Designing an antibody Fv against a bacterial HPr domain

We begin with an antibody Fv set against the HPr domain of the multiphosphoryl transfer protein of Xanthomonas campestris pv. campestris. All structures and binding outcomes here are computed predictions, and none is measured in an experiment.

Target: AERFEWTIAYPSGLHARPATRWAETARGFSARAQVRAGDQAADAKSLVGLLQLGLRAGDSITVSAKGSDAPALLKRLRAVMDSLTAQEKADAE

Starting design: VH: QVQLVQSGAEVKKPGASVKVSCKAFGYTFLNYFIHWVRQAPGQGLEWVGWIFIELGLTKYAQKFQGRVTMTRDTSISTAYMELSRLRSDDTAVYYCARQPVFSEGPLKFVWGQGTMVTVSS VL: DIQMTQSPSSVSASVGDRVTIACRASQDVSKFLNWYQQRPGKAPQLLIYAADNLESGVPSRFSGSGSGTDFTLTINSLQPEDFATYYCQQYQRSQLTFGGGTKLEIK

Predicted complex (target, then binder):
């Protein structure tokens, strides 16, 4: 299955700055990608959709993708999500 | 493997404070939450709050707001929970539980052995 | 807050029986649901993570199912060592919440 679980480690949650980076990353691939939190889901390529999930520090999500480049999308997106953690922590200090 | 070891049992009088420690072994990654959960004798599990270890960011259950303080010392991989103005109904086993943020595998909680806190006159 | 409702609160069964324990969340928690076994005087021990994944070292007679709001823990051939209290716990939201527990008594 083309998916992974992730827990939000951004102290201010998934606000516009990290959400923009997620969406920009996903837009670099042809696969469809989704971020799911409970019964809500958003297109990973949609900044507005991601913001509407209302994700806060400590919330858990599932990220999934379908398409020929889905594995590459998920690997890259996971790396970006992890790498933003340092900047988000620094900004919260 | 990851292991959480908690400080020993405490006996306190009403009005006192208690500070319980939770030391992590076998894993030094700072991207994780330490939750504190308590269980009164014969009762279920009740969430007290969490601390995000790297930043010391905390969130407390409403009923403990103003009485609980969670801190950590990252140099020795130890989290602390201090509960003040103790009452007899604070008598419980207090557990720490670790929730990692990210791993190649599933996100698995790891629990400490528990610390009995008894509040009696 | 996401409320977790467990049923039954207790069950008495014989060795070899199949036991089913239900857990209902007040809001959709996807598959972010753990099951724990707690023996008297011990910390909770993880049995099932992410609703249906068996923790390493847990006997295959244990299984979990469900997603969203309705979850089930099943023990397919009850053994004497399965006497314990079982809890479900959601982690979709960071404010962890637990079911009230199910005490399994073995005759």
């Amino acid at each position: 299955a083309e998916r992974f679980e992730w827990t939000i480690a951004y102290p201010s949650g998934l606000h516009a700055r990290p959400a923009t980076r997620w969406a920009e990353t996903a837009r670099g691939f042809s696969a469809r990608a989704q971020v799911r939190a409970g019964d809500q889901a958003a297109d990973a390529k949609s900044l507005v959709g991601l913001l509407q999930l209302g994700l806060r520090a400590g919330d858990s999500i599932t990220v999934s993708a379908k398409g020929s480049d889905a594995p590459a999308l998920l690997k890259r997106l996971r790396a970006v999500m992890d790498s933003l953690t340092a900047q988000e922590k620094a900004d919260a200090e | 493997q990851v292991q959480l070891v908690q400080s020993g049992a405490e006996v306190k009088k009403p009005g006192a404070s208690v500070k319980v420690s939770c030391k992590a072994f076998g894993y030094t990654f700072l991207n994780y939450f330490i939750h504190w959960v308590r269980q009164a004798p014969g009762q279920g599990l009740e969430w007290v709050g969490w601390i995000f270890i790297e930043l010391g960011l905390t969130k407390y259950a409403q009923k403990f707001q103003g009485r609980v303080t969670m801190t950590r010392d990252t140099s020795i991989s130890t989290a602390y929970m201090e509960l003040s103005r103790l009452r007899s109904d604070d008598t419980a086993v207090y557990y720490c539980a670790r929730q990692p943020v990210f791993s190649e595998g599933p996100l698995k909680f790891v629990w400490g052995q528990g610390t009995m806190v008894t509040v009696s006159s | 807050d996401i409320q977790m409702t467990q049923s039954p609160s207790s069950v008495s069964a014989s060795v070899g029986d199949r036991v089913t324990i239900a857990c209902r969340a007040s809001q959709d928690v996807s598959k972010f649901l753990n099951w724990y076994q707690q023996r008297p005087g011990k910390a909770p021990q993880l049995l099932i993570y992410a609703a249906d994944n068996l923790e390493s070292g847990v006997p295959s007679r244990f299984s979990g199912s469900g997603s969203g709001t309705d979850f089930t823990l099943t023990i397919n051939s009850l053994q004497p060592e399965d006497f314990a209290t079982y809890y479900c716990q959601q982690y979709q939201r960071s404010q962890l919440t637990f079911g009230g527990g199910t005490k399994l008594e073995i005759k």

Numbering runs sequentially along each chain, not by an antibody scheme. Binder residues carry the label VH or VL, and unlabelled residues belong to the target.

The Fv lies across the target's strands, their neighbouring loops and a helix. VH V101 and VL Q92 make backbone-to-backbone hydrogen bonds with T7 and S60, respectively. VH F102 rests on W6, R78 and D82, the second VH loop covers A9, P11 and K89, and VL D28 meets G38 and D39. We compare each variant with the incumbent, the best design so far.

The first variant combines VH F102S with VL Q92F. Basically, the pair pushes predicted binding sharply downward. It removes the ring lying on W6 and replaces a glutamine that hydrogen-bonds to the S60 backbone with a bulky aromatic. The complex cannot be modelled reliably, so we cannot read new contacts or yet divide the blame. We keep the starting design.

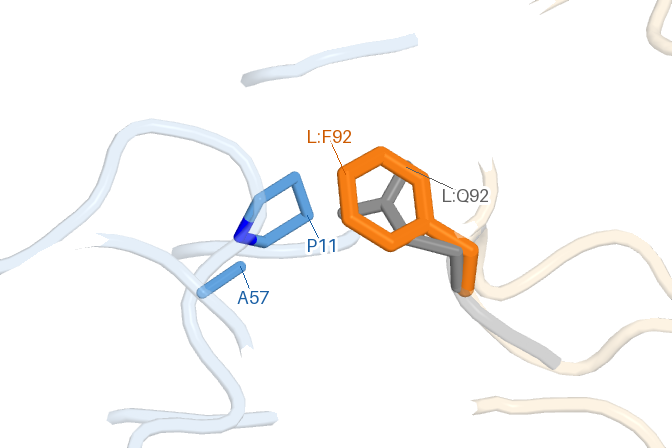
VL Q92F with the old binder laid onto the new pose, showing the old side chain in gray, the new in orange, and target P11 and A57 in blue. The close-ups each come from a single predicted structure, whose polar contacts are dashed; a bond that most other predictions lack is treated as absent in the text.

With VH Q99M and VH F102H in place, the Fv is predicted to bind about the same. Methionine, like the glutamine before it, only grazes T7 and S60. Histidine keeps a ring against W6 and R78 and hydrogen-bonds to the arginine, but VH E104 loses its salt bridge there. These changes may cancel, and neither substitution is kept.

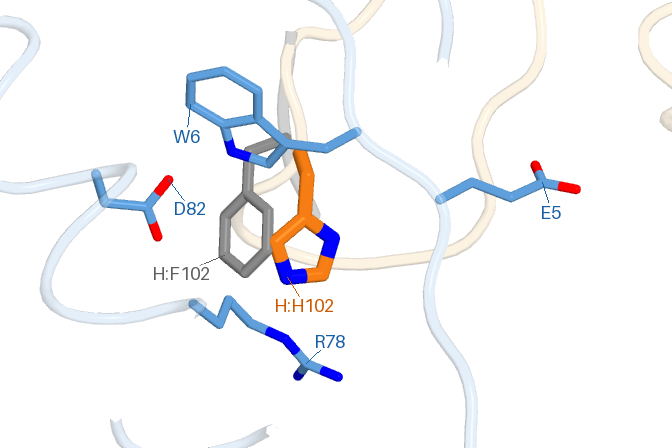
VH F102H beside target E5, W6, R78 and D82.

For binding to the target, VH F102E with VL S30Y is predicted to be neutral. Glutamate gives up the packing on W6 for a salt bridge to R78, but sits close to the negative D82, so repulsion may offset attraction. Tyrosine lies against R36 and G38, which serine hardly reaches. The incumbent stands.

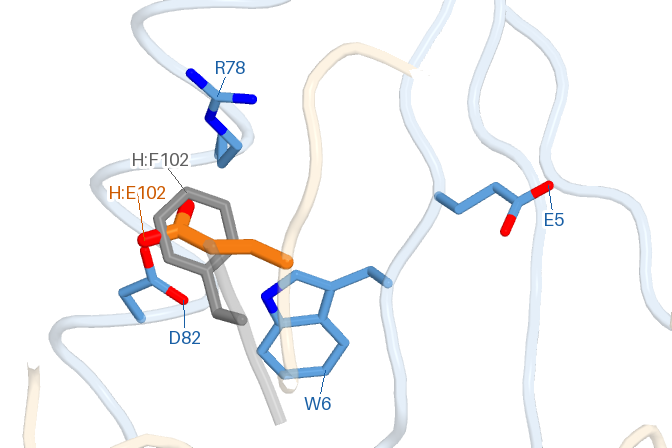
VH F102E beside target E5, W6, R78 and D82.

VL F32S moves predicted binding essentially nowhere. The phenylalanine covers E5, S60 and I61, whereas serine just brushes S60. Nearby, VL D28 gains a hydrogen bond to the D39 backbone and VL S30 settles on G38, which perhaps compensates. The phenylalanine stays.

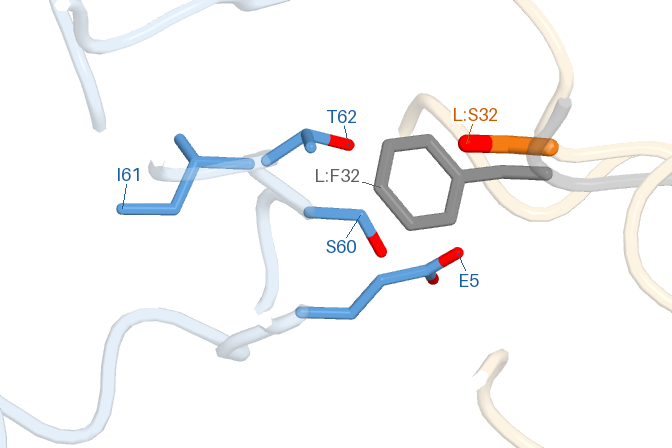
VL F32S with target E5, S60, I61 and T62.

With VL S30L in place, we expect much the same binding. Leucine reaches R36 and G38 more fully than serine, and VL D28 gains a salt bridge to R36, but VH F52 and VH F102 lose their packing on A9 and W6. A local gain in contact need not improve the whole interface, and we leave the leucine behind.

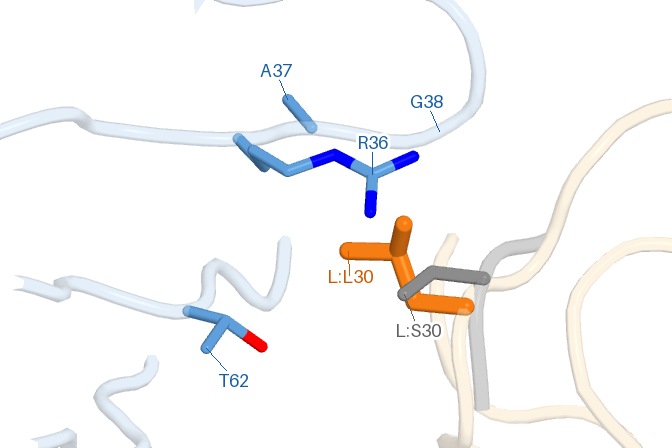
VL S30L with target R36, A37, G38 and T62.

For predicted binding, VH P100K with VL Q92L is neutral. Lysine, like proline, scarcely meets T7. Leucine preserves the backbone pairing with S60 and trades glutamine's side-chain hydrogen bond for packing on A37, possibly an even exchange in this setting. Neither is carried forward.

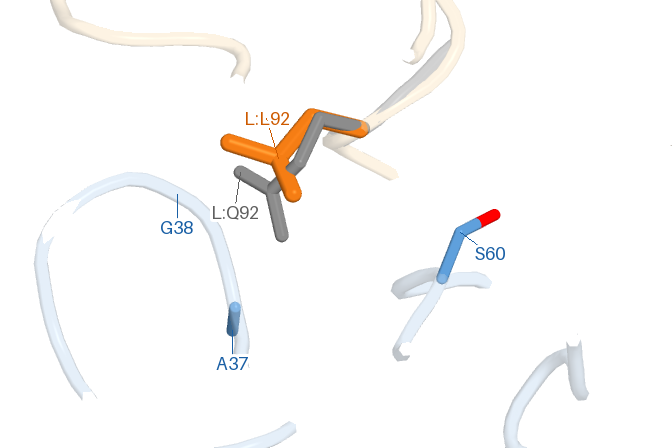
VL Q92L near target A37, G38 and S60.

Basically, VL D28Y pushes predicted binding upward. Both side chains lie against G38 and D39, but tyrosine offers a broad ring and removes a negative charge beside an acidic target residue, a plausible reason for the gain. VH P100 also acquires a backbone hydrogen bond to T7. This variant becomes the incumbent.

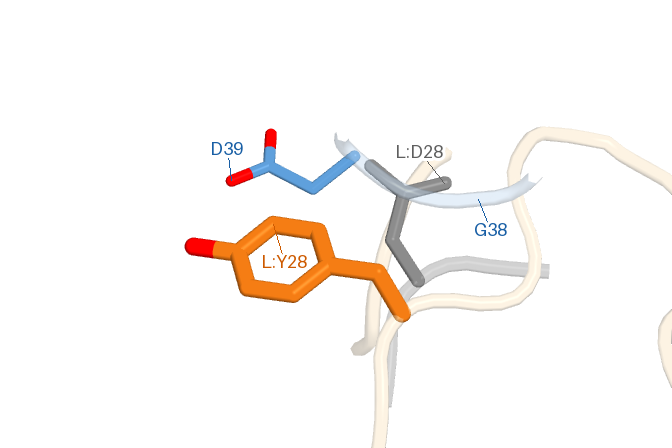
VL D28Y against target G38 and D39.

With VH F102S and the reversion VL Y28D in place, the Fv is predicted to bind about as well as the incumbent, which we retain. Serine exchanges the ring's packing on F4, W6 and R78 for hydrogen bonds to R78 and D82, while aspartate still meets G38 and D39. Notice that this is simply the starting design plus VH F102S. We can infer that serine makes up for the missing tyrosine, and that the first variant's collapse probably depends on VL Q92F.

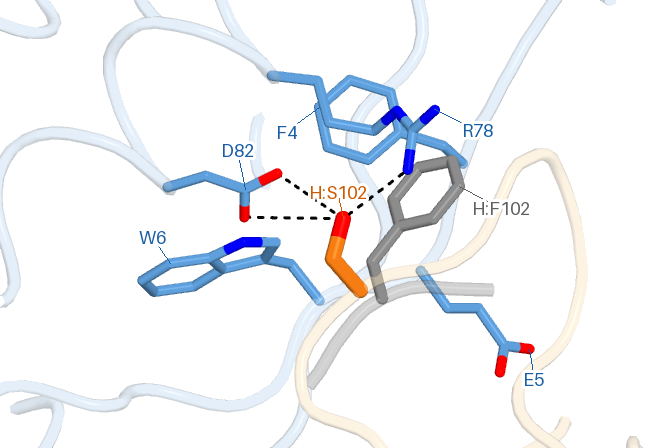
VH F102S among target F4, E5, W6, R78 and D82.

For binding to the target, VH F52L with VH P100Q is predicted to be detrimental. Leucine keeps the phenylalanine's contact with A9 but not with T85. Glutamine loses the proline's backbone hydrogen bond to T7, and the adjacent VH V101 comes away from A9. Proline's rigidity may help shape this loop, though either substitution could be responsible. We discard both.

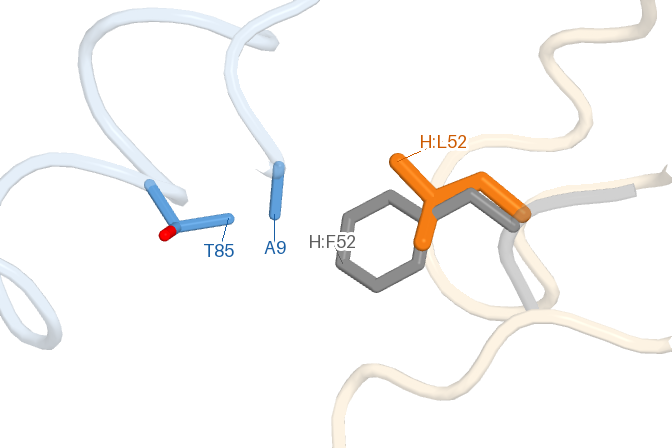
VH F52L near target A9 and T85.

Together, VH E54K and VH F102S nudge predicted binding slightly upward. Lysine lies against T85, which glutamate only skims. Serine again replaces aromatic packing with hydrogen bonds to R78 and D82. A hydroxyl can both donate and accept, which may suit this pair of opposite charges. Both substitutions join VL D28Y in the new incumbent, although this comparison cannot divide the credit.

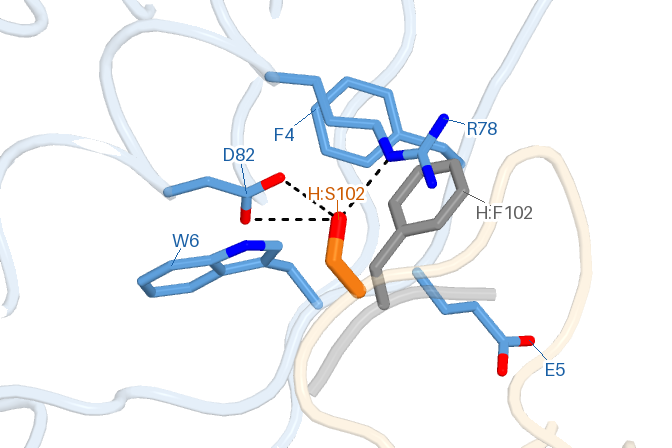
VH F102S with target F4, E5, W6, R78 and D82.

With VL Q92L as the only substitution, the Fv is predicted to bind worse. In this incumbent the glutamine hydrogen-bonds to the backbone of G38 as well as S60. Leucine touches G38 and keeps the main-chain pairing, but has no amide to offer. Its earlier neutral showing comes with a second substitution and no G38 bond to lose, which may explain the difference. Glutamine stays.

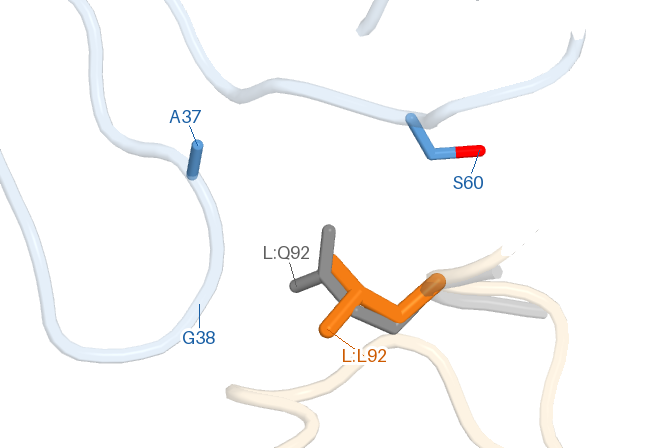
VL Q92L beside target A37, G38 and S60.

For predicted binding, VH V101W is severely detrimental. Valine fits against W6 and A9 while its backbone pairs with T7. With tryptophan there is no trustworthy placement of the Fv, so we can only infer that the large ring crowds this site and disrupts the pairing. We keep valine.

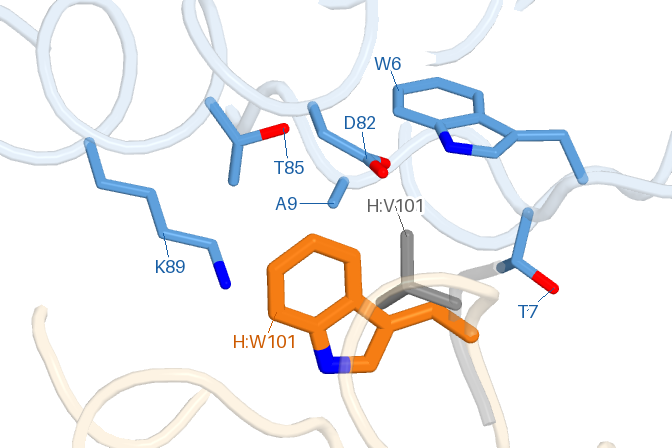
VH V101W with target W6, T7, A9, D82, T85 and K89.

VH K54T with VL S30D pushes predicted binding downward. Threonine exchanges lysine's packing on T85 for a backbone hydrogen bond to K89. Aspartate, where serine makes little contact, adds a salt bridge to R3 and a hydrogen bond to T62. These look attractive, but VH L55 leaves T85 and VH P100 loses its bond to T7. The contacts do not settle the cause, and the pair is dropped.

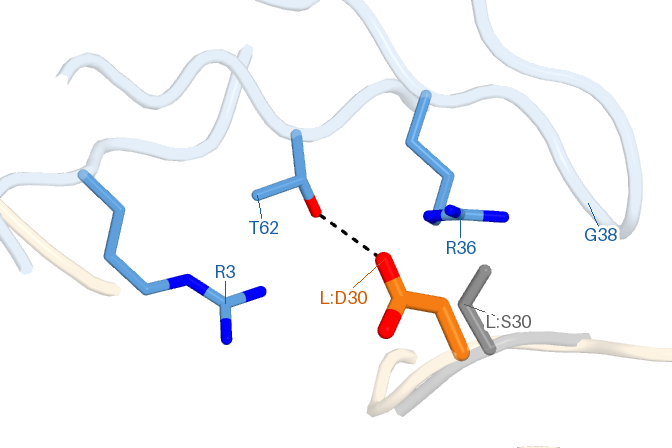
VL S30D among target R3, R36, G38 and T62.

With the reversion VH K54E in place, expected binding is about the same. Glutamate only brushes T85 and K89, so the lysine's packing on T85 seems to count for little. This points tentatively to VH F102S as the source of the earlier slight gain. The incumbent keeps its lysine.

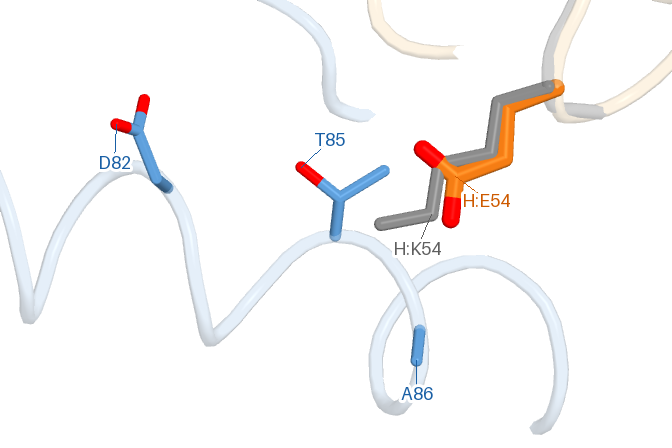
VH K54E near target D82, T85 and A86.

For binding to the target, VH Q99H is predicted to be beneficial. Glutamine here hydrogen-bonds to T7 and S60. Histidine gives up S60 but keeps the bond to T7 and also lays its ring against that residue. A compact side chain that both bonds and packs seems to suit the threonine, even though VH P100 loses its own bond to it. This variant becomes the incumbent.

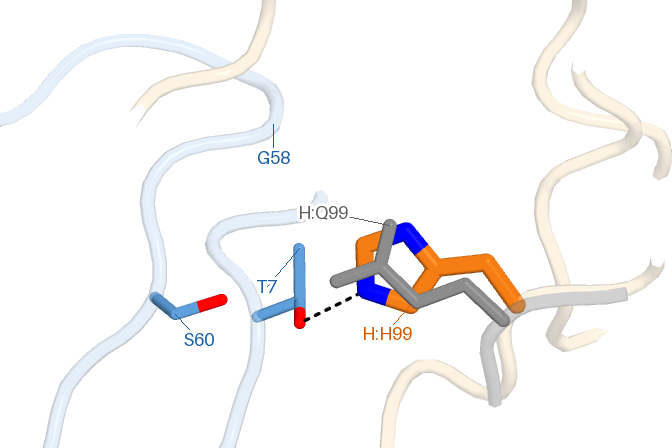
VH Q99H beside target T7, G58 and S60.

Basically, VH L55F with VH S103E drives predicted binding far downward. In the incumbent, leucine rests on P11 and K89, and the serine's backbone bonds to R78. The variant yields no dependable arrangement of the complex. Extra bulk near P11 or extra charge in the third VH loop could be the cause, but we cannot tell, and neither is kept.

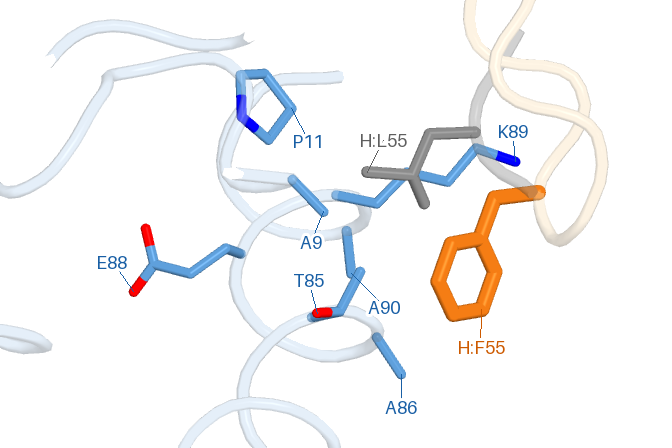
VH L55F with target A9, P11, T85, A86, E88, K89 and A90.

With VH K54E placed in the histidine-bearing incumbent, the Fv is predicted to bind about the same. Lysine's packing and hydrogen bond at T85 give way to a backbone hydrogen bond to K89. Reversing the charge again matters little, suggesting a permissive position, and the incumbent stands.

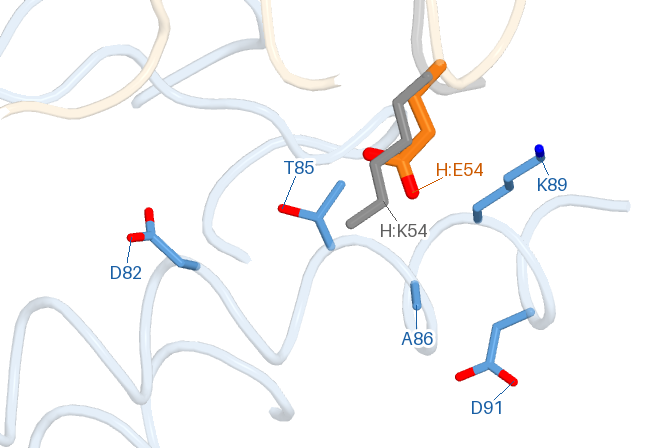
VH K54E with target D82, T85, A86, K89 and D91.

The best design overall carries VH E54K, VH Q99H, VH F102S and VL D28Y. It is predicted to bind far better than the start, with moderate confidence in the modelled interface.

Final design: VH: QVQLVQSGAEVKKPGASVKVSCKAFGYTFLNYFIHWVRQAPGQGLEWVGWIFIKLGLTKYAQKFQGRVTMTRDTSISTAYMELSRLRSDDTAVYYCARHPVSSEGPLKFVWGQGTMVTVSS VL: DIQMTQSPSSVSASVGDRVTIACRASQYVSKFLNWYQQRPGKAPQLLIYAADNLESGVPSRFSGSGSGTDFTLTINSLQPEDFATYYCQQYQRSQLTFGGGTKLEIK

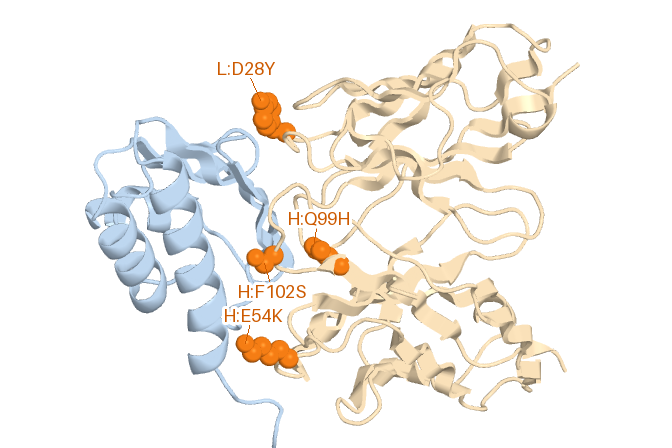
The whole final complex, with the target in pale blue, the binder in pale orange and side chains that differ from the start as orange spheres.

What does this target want from a binder? The predictions favor an interface built on backbone pairing with its strands, through a compact hydrophobic residue at VH V101 facing T7 and a glutamine at VL Q92 whose amide can also reach the G38 and S60 backbone. Around these, they favor histidine at VH position 99 to bond and pack with T7, and tyrosine over aspartate at VL position 28 beside D39. More tentatively, they favor a small hydroxyl at VH position 102, next to R78 and D82. VH position 54 accepts either charge, and larger side chains at VL position 30 bring no evident benefit.

The predictions argue against large aromatics at the backbone-pairing positions, most directly at VH V101 and by inference at VL Q92. They also favor leaving VH F52, VH L55, VH P100 and VH S103 as they are and avoiding aspartate at VL position 30, though that advice rests on paired substitutions whose separate effects remain unknown.